Researcher: A tyrosine stands out at this site, next to a leucine on a helix late in the target's chain. The target is a DUF559 domain-containing protein from Microbacterium, possibly just one domain of it, and the design is a 75-residue minibinder.

The target sequence is: MSLGDDPGASTCVDIVVALAHAVLCQNARAAVASIDSALNLGLITLDQIGSVFDLLPAKYRVLVPLIDGRAQAGSETIVRLMVRSLGHACELQVHFDGVGFVDMVVDGWLVIECDSKKFHSEWAQQMKDYRRDLALAKQGCVVLRLVAEDILYRPEDVLAALRGVLSRRRG

The starting binder is: DDEVLVFRARLSKFDKKEVKKAVASLRGKGIGATLDDNGEVSVFVKKSSSEGKKGAVRFLVIQIIIRLEAASNRR

Modelled complex:
């Protein structure tokens, strides 16, 4: 297995080697998201994270403290790291009575939902989302819905939205 | 517009049916993807694509591979 300059080098020999290659070919947020996904799915253990980074130049070790296997989707990790870069606290997979689980809560008030689709075509699902948002508002929470497409392809727009919402004081 | 390779990996250890579904999913999203006889998947974007889009596509493919690994390791 080569760790050379070829983009998209093979990742199929051993999961530890494959993840090391994934770190080399991605930016920091995407690299952490790939490792988070592997942890969440049980492909590696926390002990094996050290083995991954032992295969990499030492400068990559700054990523280790950012890893959190509770993220169920790579887009959740990316948003969490954006929130962290803005200096805000983030809790993942938070339960609210009468609502269920939300993807994350920032500073205890901002609920962020990372949806995989930009648009729901089913009216019943849209009504369920509206009712969830109302229930969260009754508990003092405001919802920001982000689609994976925006998170992946337009990350600066997502970051600007997060900065705008989080820079304002909650009344 | 010419295409540029953004990801290549030998996926022959995975169930061929699942690899074909993954390639089809990428193609359904407008992402150029091929599967050769040796089980090698190659993923392309337009040469004019931003570095950000190239990175996003690479990340998407890596996420798919991670899920294939997880499915193959179920017990």
């Amino acid at each position: 297995m080569s760790l050379g300059d070829d983009p998209g080098a093979s990742t199929c020999v051993d999961i530890v080697v494959a993840l090391a290659h994934a770190v080399l070919c991605q930016n920091a947020r995407a690299a952490v998201a790939s490792i988070d996904s592997a942890l969440n799915l049980g492909l590696i253990t926390l002990d094996q994270i050290g083995s991954v980074f032992d295969l990499l130049p030492a400068k990559y070790r700054v990523l280790v403290p950012l890893i959190d296997g509770r993220a169920q989707a790579g887009s959740e990790t990316i948003v969490r790291l954006m929130v962290r870069s803005l200096g805000h606290a983030c809790e993942l997979q938070v339960h609210f009575d009468g609502v269920g689980f939300v993807d994350m809560v920032v500073d205890g008030w901002l609920v962020i939902e990372c949806d995989s689709k930009k648009f729901h075509s089913e009216w019943a699902q849209q009504m369920k989302d509206y009712r969830r948002d109302l229930a969260l508002a009754k508990q003092g929470c405001v919802v920001l819905r982000l689609v994976a497409e925006d998170i992946l392809y337009r990350p600066e727009d997502v970051l600007a939205a997060l900065r705008g919402v989080l820079s304002r004081r909650r009344g | 517009d010419d295409e540029v390779l953004v990801f290549r990996a030998r996926l022959s250890k995975f169930d061929k049916k699942e690899v074909k579904k993954a390639v089809a999913s990428l193609r359904g999203k407008g992402i150029g993807a091929t599967l050769d006889d040796n089980g090698e998947v190659s993923v392309f974007v337009k040469k004019s694509s931003s570095e950000g889009k190239k990175g996003a596509v690479r990340f998407l493919v890596i996420q798919i591979i991670i899920r294939l690994e997880a499915a193959s390791n179920r017990r």

How do they meet?

Modeller: All the structures and binding effects here come from computation, with nothing measured. That tyrosine is the target's Y153. The binder's second helix runs from it across a largely nonpolar surface to the target's L41 and L43, and the binder's first strand lies near the target's N-terminal loop. Each round compares one swap with the reference, the best design so far.

Researcher: What does R10D do, on the binder's first strand?

Modeller: It is predicted to weaken binding sharply. R10 only grazes the target's S10, yet with aspartate the model cannot place the binder with confidence. So light a contact doesn't explain the loss. Aspartate is short, negative and poorly suited to strands, and any of these could matter.

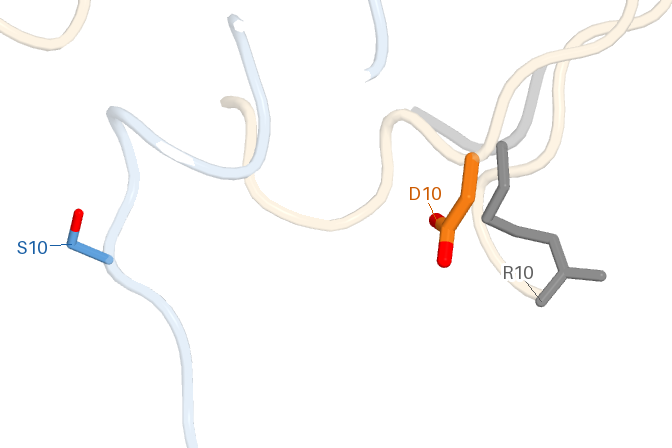
R10D near the target's S10, with the old side chain in gray, the new one in orange and target residues in blue. In every panel, a dashed line is a polar contact in that particular model; only those that persist from model to model count as bonds in the text.

Researcher: And the neutral counterpart, R10N?

Modeller: The predicted effect is negative, though less severe. N10 has no lasting contact with the target, while the binder's F7 picks up the target's M1. Negative charge therefore cannot be the whole story. Both replacements give up arginine's length and positive charge, and both may make the strand less stable.

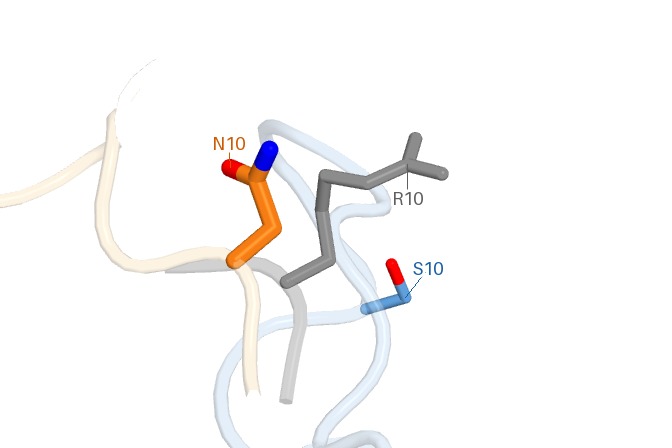
R10N beside the target's S10.

Researcher: What about K53H, in the second helix?

Modeller: By the model, that design is much less likely to bind. K53 rests against the target's Y153, and with histidine no reliable arrangement of the complex emerges. Lysine's flexible carbon chain can lie along an aromatic ring, which a shorter, stiffer histidine may be unable to copy.

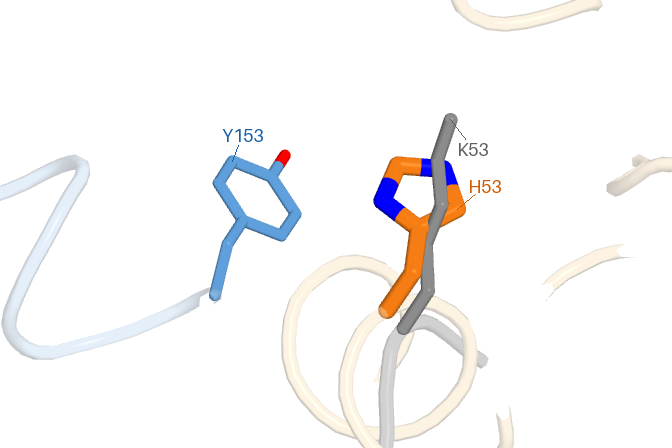
K53H and the target's Y153, with the variant laid onto the earlier design's pose.

Researcher: How does the neighboring swap G52I fare?

Modeller: It is predicted to strengthen binding. Glycine makes no consistent target contact, whereas isoleucine reaches the rings of the target's Y153 and P155. Covering that nonpolar surface is the likely benefit, and replacing a flexible glycine may also steady the helix. The design with I52 becomes the reference.

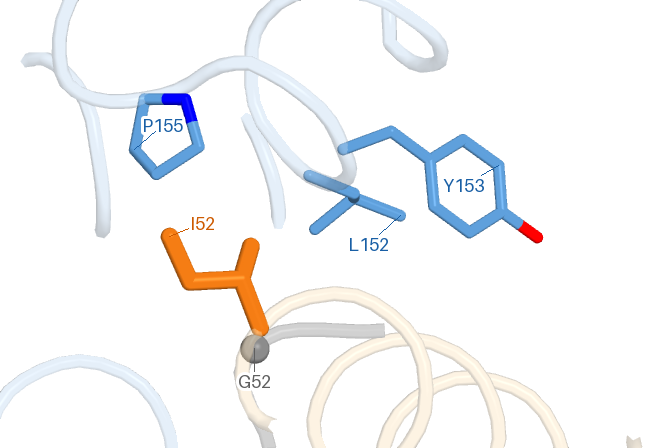
G52I with the target's L152, Y153 and P155.

Researcher: Back on the first strand, what comes of F7Y?

Modeller: The predicted effect is positive. In the reference, F7 leans on the target's L3, while Y7 just brushes the target's C25. Tyrosine keeps the ring and adds a hydroxyl, but these contacts don't account for the gain. Y7 joins I52 in the reference.

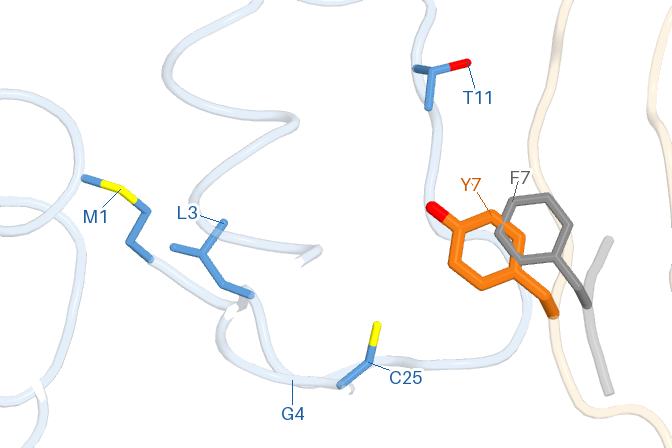
F7Y with the target's M1, L3, G4, T11 and C25.

Researcher: What happens with A70I, toward the end of the second helix?

Modeller: Predicted binding weakens greatly. A70 nestles against the target's L41 and L43, and with isoleucine the model no longer settles on a trustworthy complex. Those leucines would suit a nonpolar partner, so I infer a problem of shape: there may be room for a methyl group but not a branched side chain.

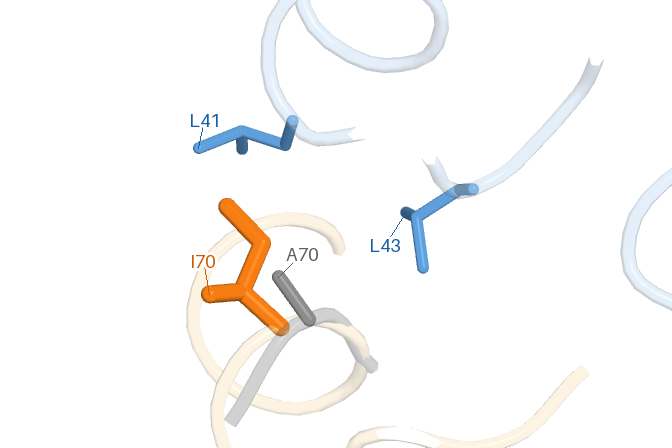
A70I and the target's L41 and L43, with the variant laid onto the earlier design's pose.

Researcher: And E69Y, one position earlier?

Modeller: This design is more likely to bind, by the model. E69 touches only the target's L43. Tyrosine keeps that contact, adds the target's V13, I15 and A18, and hydrogen-bonds to the target backbone at T11 and V13. A ring with a polar tip seems a better match than a charged glutamate for a greasy patch edged by backbone. Elsewhere, the binder's Y7 gains contact with the target's G8, and its K13 with the target's C12. The reference now carries Y7, I52 and Y69.

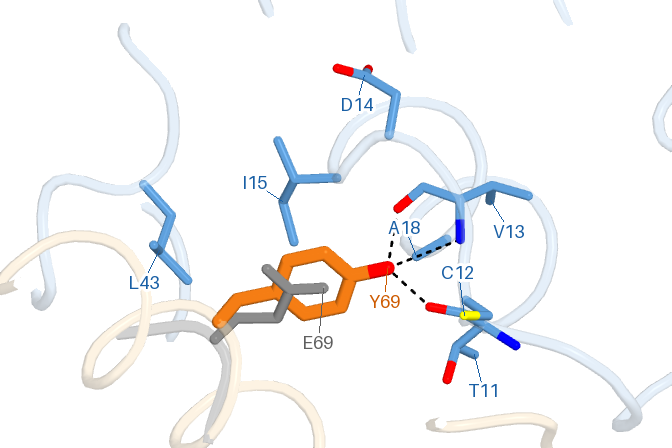
E69Y among the target's T11, C12, V13, D14, I15, A18 and L43.

Researcher: What does the next round show for A56N, in the same helix?

Modeller: A strongly negative predicted effect. Like alanine, asparagine touches the target's L152 and Y153, and it even adds a hydrogen bond to the L152 backbone. But the binder's I52 loses Y153 and P155, and its K53 loses Y153. The larger side chain probably props this end of the helix away from the target, at a cost the new bond cannot repay.

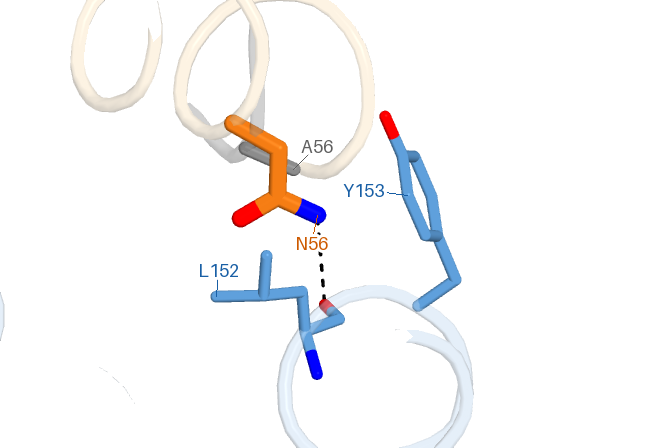
A56N against the target's L152 and Y153.

Researcher: How about Q63E, midway along the helix?

Modeller: Predicted binding is essentially unchanged. Glutamate has nearly the shape of glutamine and keeps the hydrogen bond to the target's S37, so the charge appears tolerated. The binder's Y69 loses its hold on the target's V13, with no clear overall cost. The reference keeps Q63.

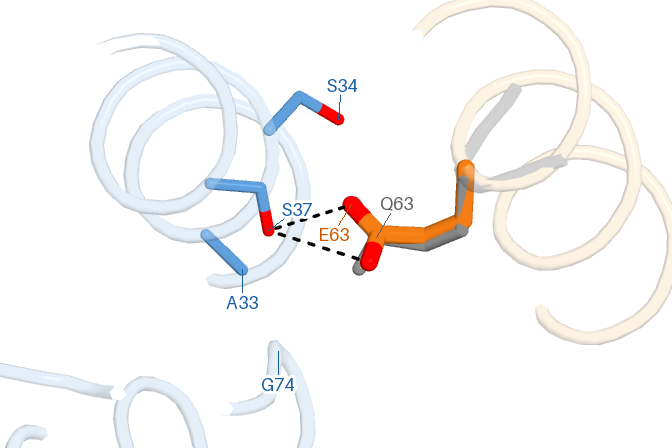
Q63E with the target's A33, S34, S37 and G74.

Researcher: Position 56 again: what does A56L do?

Modeller: It leaves the design far less likely to bind, according to the model. Leucine still meets the target's L152 and Y153, but the binder's I52 again comes off Y153 and P155, and its Y7 leaves the target's G8. A polar and a nonpolar replacement both disrupt the same neighbor, which points to size as the limit.

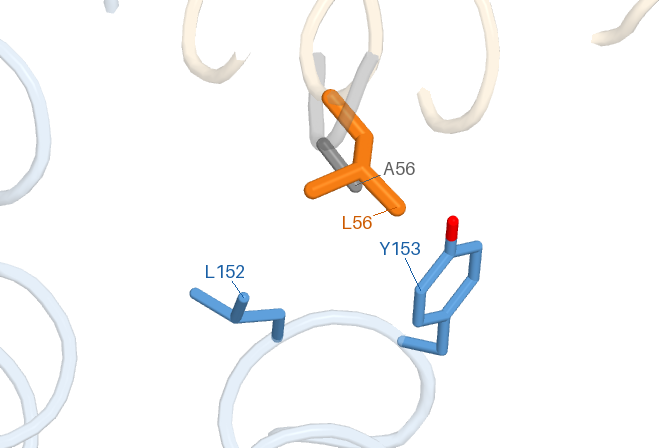
A56L against the target's L152 and Y153.

Researcher: What is the outcome of I52V?

Modeller: The predicted effect is about neutral. Valine is a carbon shorter but still reaches the target's Y153 and P155, although the binder's Y69 loses some contact with the target's V13. Either branched nonpolar side chain seems enough to cover this patch. I52 stays in the reference.

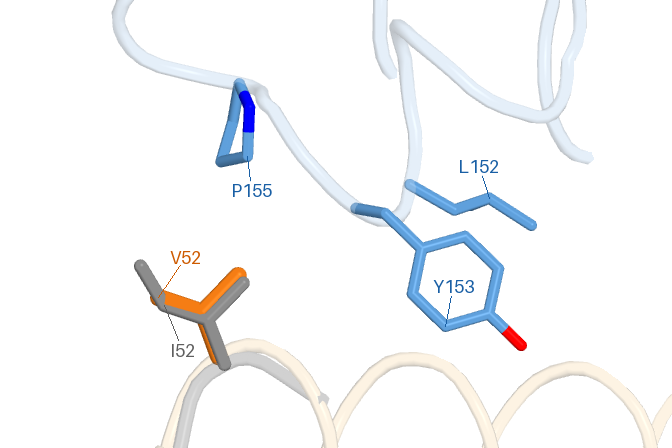
I52V with the target's L152, Y153 and P155.

Researcher: And A9N, on the binder's first strand?

Modeller: That swap is predicted to weaken binding. The binder's alanine skims the target's A9, S10 and T11, while asparagine keeps no regular contact. The binder's Y7 also slips off the target's G8, and its Y69 loses some contact with the target's V13. A larger polar residue may disturb how the target's loop lies along the strand.

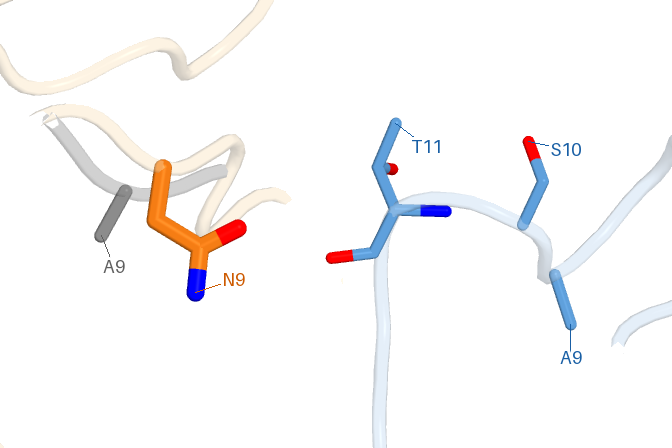
The binder's A9N near the target's A9, S10 and T11.

Researcher: What about reversing a charge in the binder's loop with K13E?

Modeller: The design is about as likely to bind as the reference, by the model. K13 lies against the target's C12 and hydrogen-bonds to the target backbone at V13. Glutamate keeps the C12 contact and drops the bond, which suggests that neither the bond nor the positive charge contributes much.

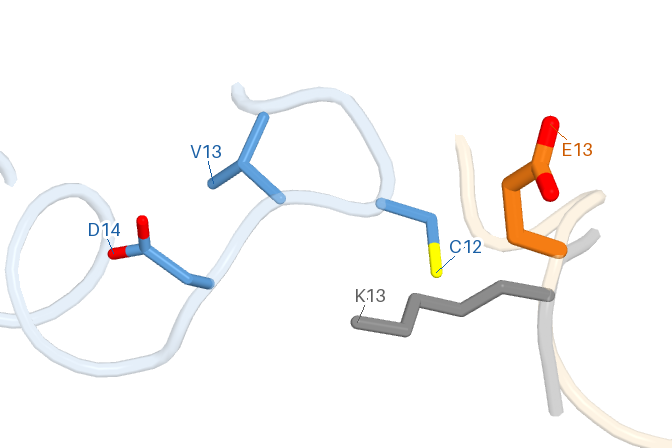
K13E with the target's C12, V13 and D14.

Researcher: And K13P?

Modeller: Again there is no real change in predicted binding. Proline has only a faint contact with the target's C12, and both this position and the binder's Y69 lose their hydrogen bonds to the target's V13 backbone. The loop seems to accept very different side chains here. The reference keeps K13.

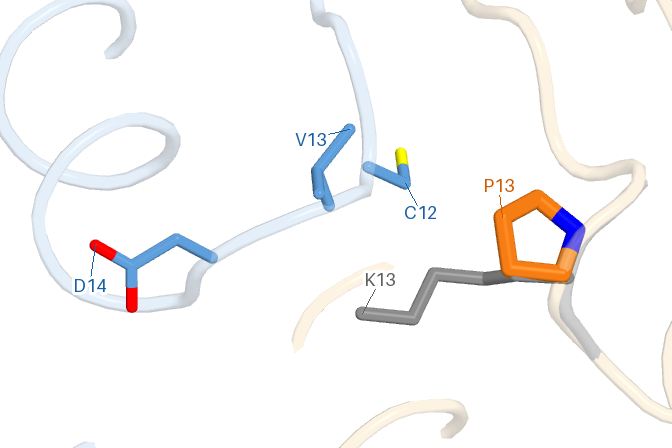
K13P with the target's C12, V13 and D14.

Researcher: What does shortening the helix's glutamine with Q63N do?

Modeller: Predicted binding stays about level. Asparagine hardly reaches the target's S37, and the hydrogen bond disappears. Since the outcome is similar whether glutamate keeps that bond or asparagine loses it, the bond is probably dispensable. Q63 remains.

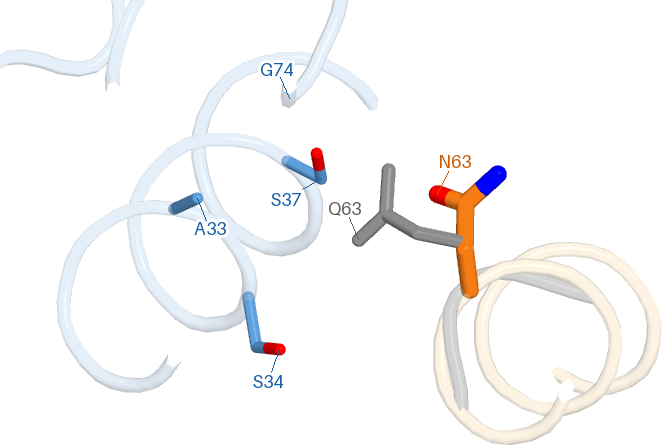
Q63N with the target's A33, S34, S37 and G74.

Researcher: Which design comes out best overall?

Modeller: The one carrying F7Y, G52I and E69Y. By the model, it is far more likely to bind than the starting design, and its interface is predicted with confidence.

Its sequence is: DDEVLVYRARLSKFDKKEVKKAVASLRGKGIGATLDDNGEVSVFVKKSSSEIKKGAVRFLVIQIIIRLYAASNRR

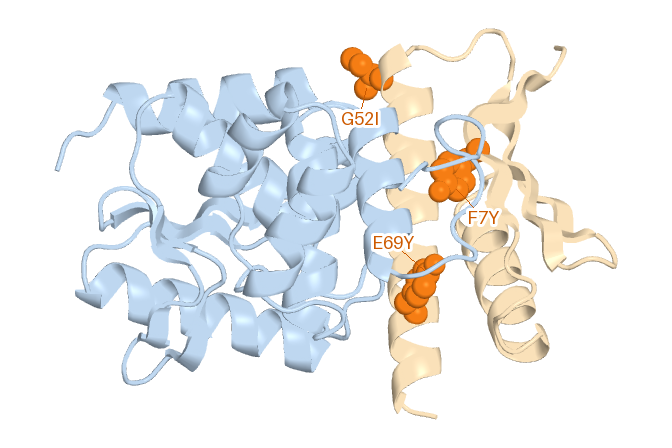
The final complex, with the target in pale blue, the binder in pale orange and the side chains that differ from the start as orange spheres.

Researcher: So what does this target want from a binder?

Modeller: The predictions favor a helix with a nonpolar face, anchored at both ends. At one end, binder position 52 suits isoleucine or valine against the target's Y153 and P155, with K53 alongside Y153. At the other, position 69 suits a tyrosine, which offers a ring to the target's nonpolar patch and a hydrogen-bonding group to its backbone. Between them, the binder's F59 sits among the target's A30, A33, G74, I78 and L152, supported by its own L60, I62 and I66, though no round tests these residues.

The binder's first strand adds backbone hydrogen bonds, from R8 to the target's G8 and S10 and from R10 to the target's C12, and R8 forms a salt bridge with the target's D6. On that strand the predictions favor tyrosine at 7, alanine at 9 and arginine at 10. Binder positions 13 and 63 tolerate the swaps tried.

The model argues against histidine at binder position 53, asparagine at 9 or 10, and aspartate at 10. It also disfavors enlarging the alanines at 56 and 70, where the helix appears to lie too close to the target for extra bulk.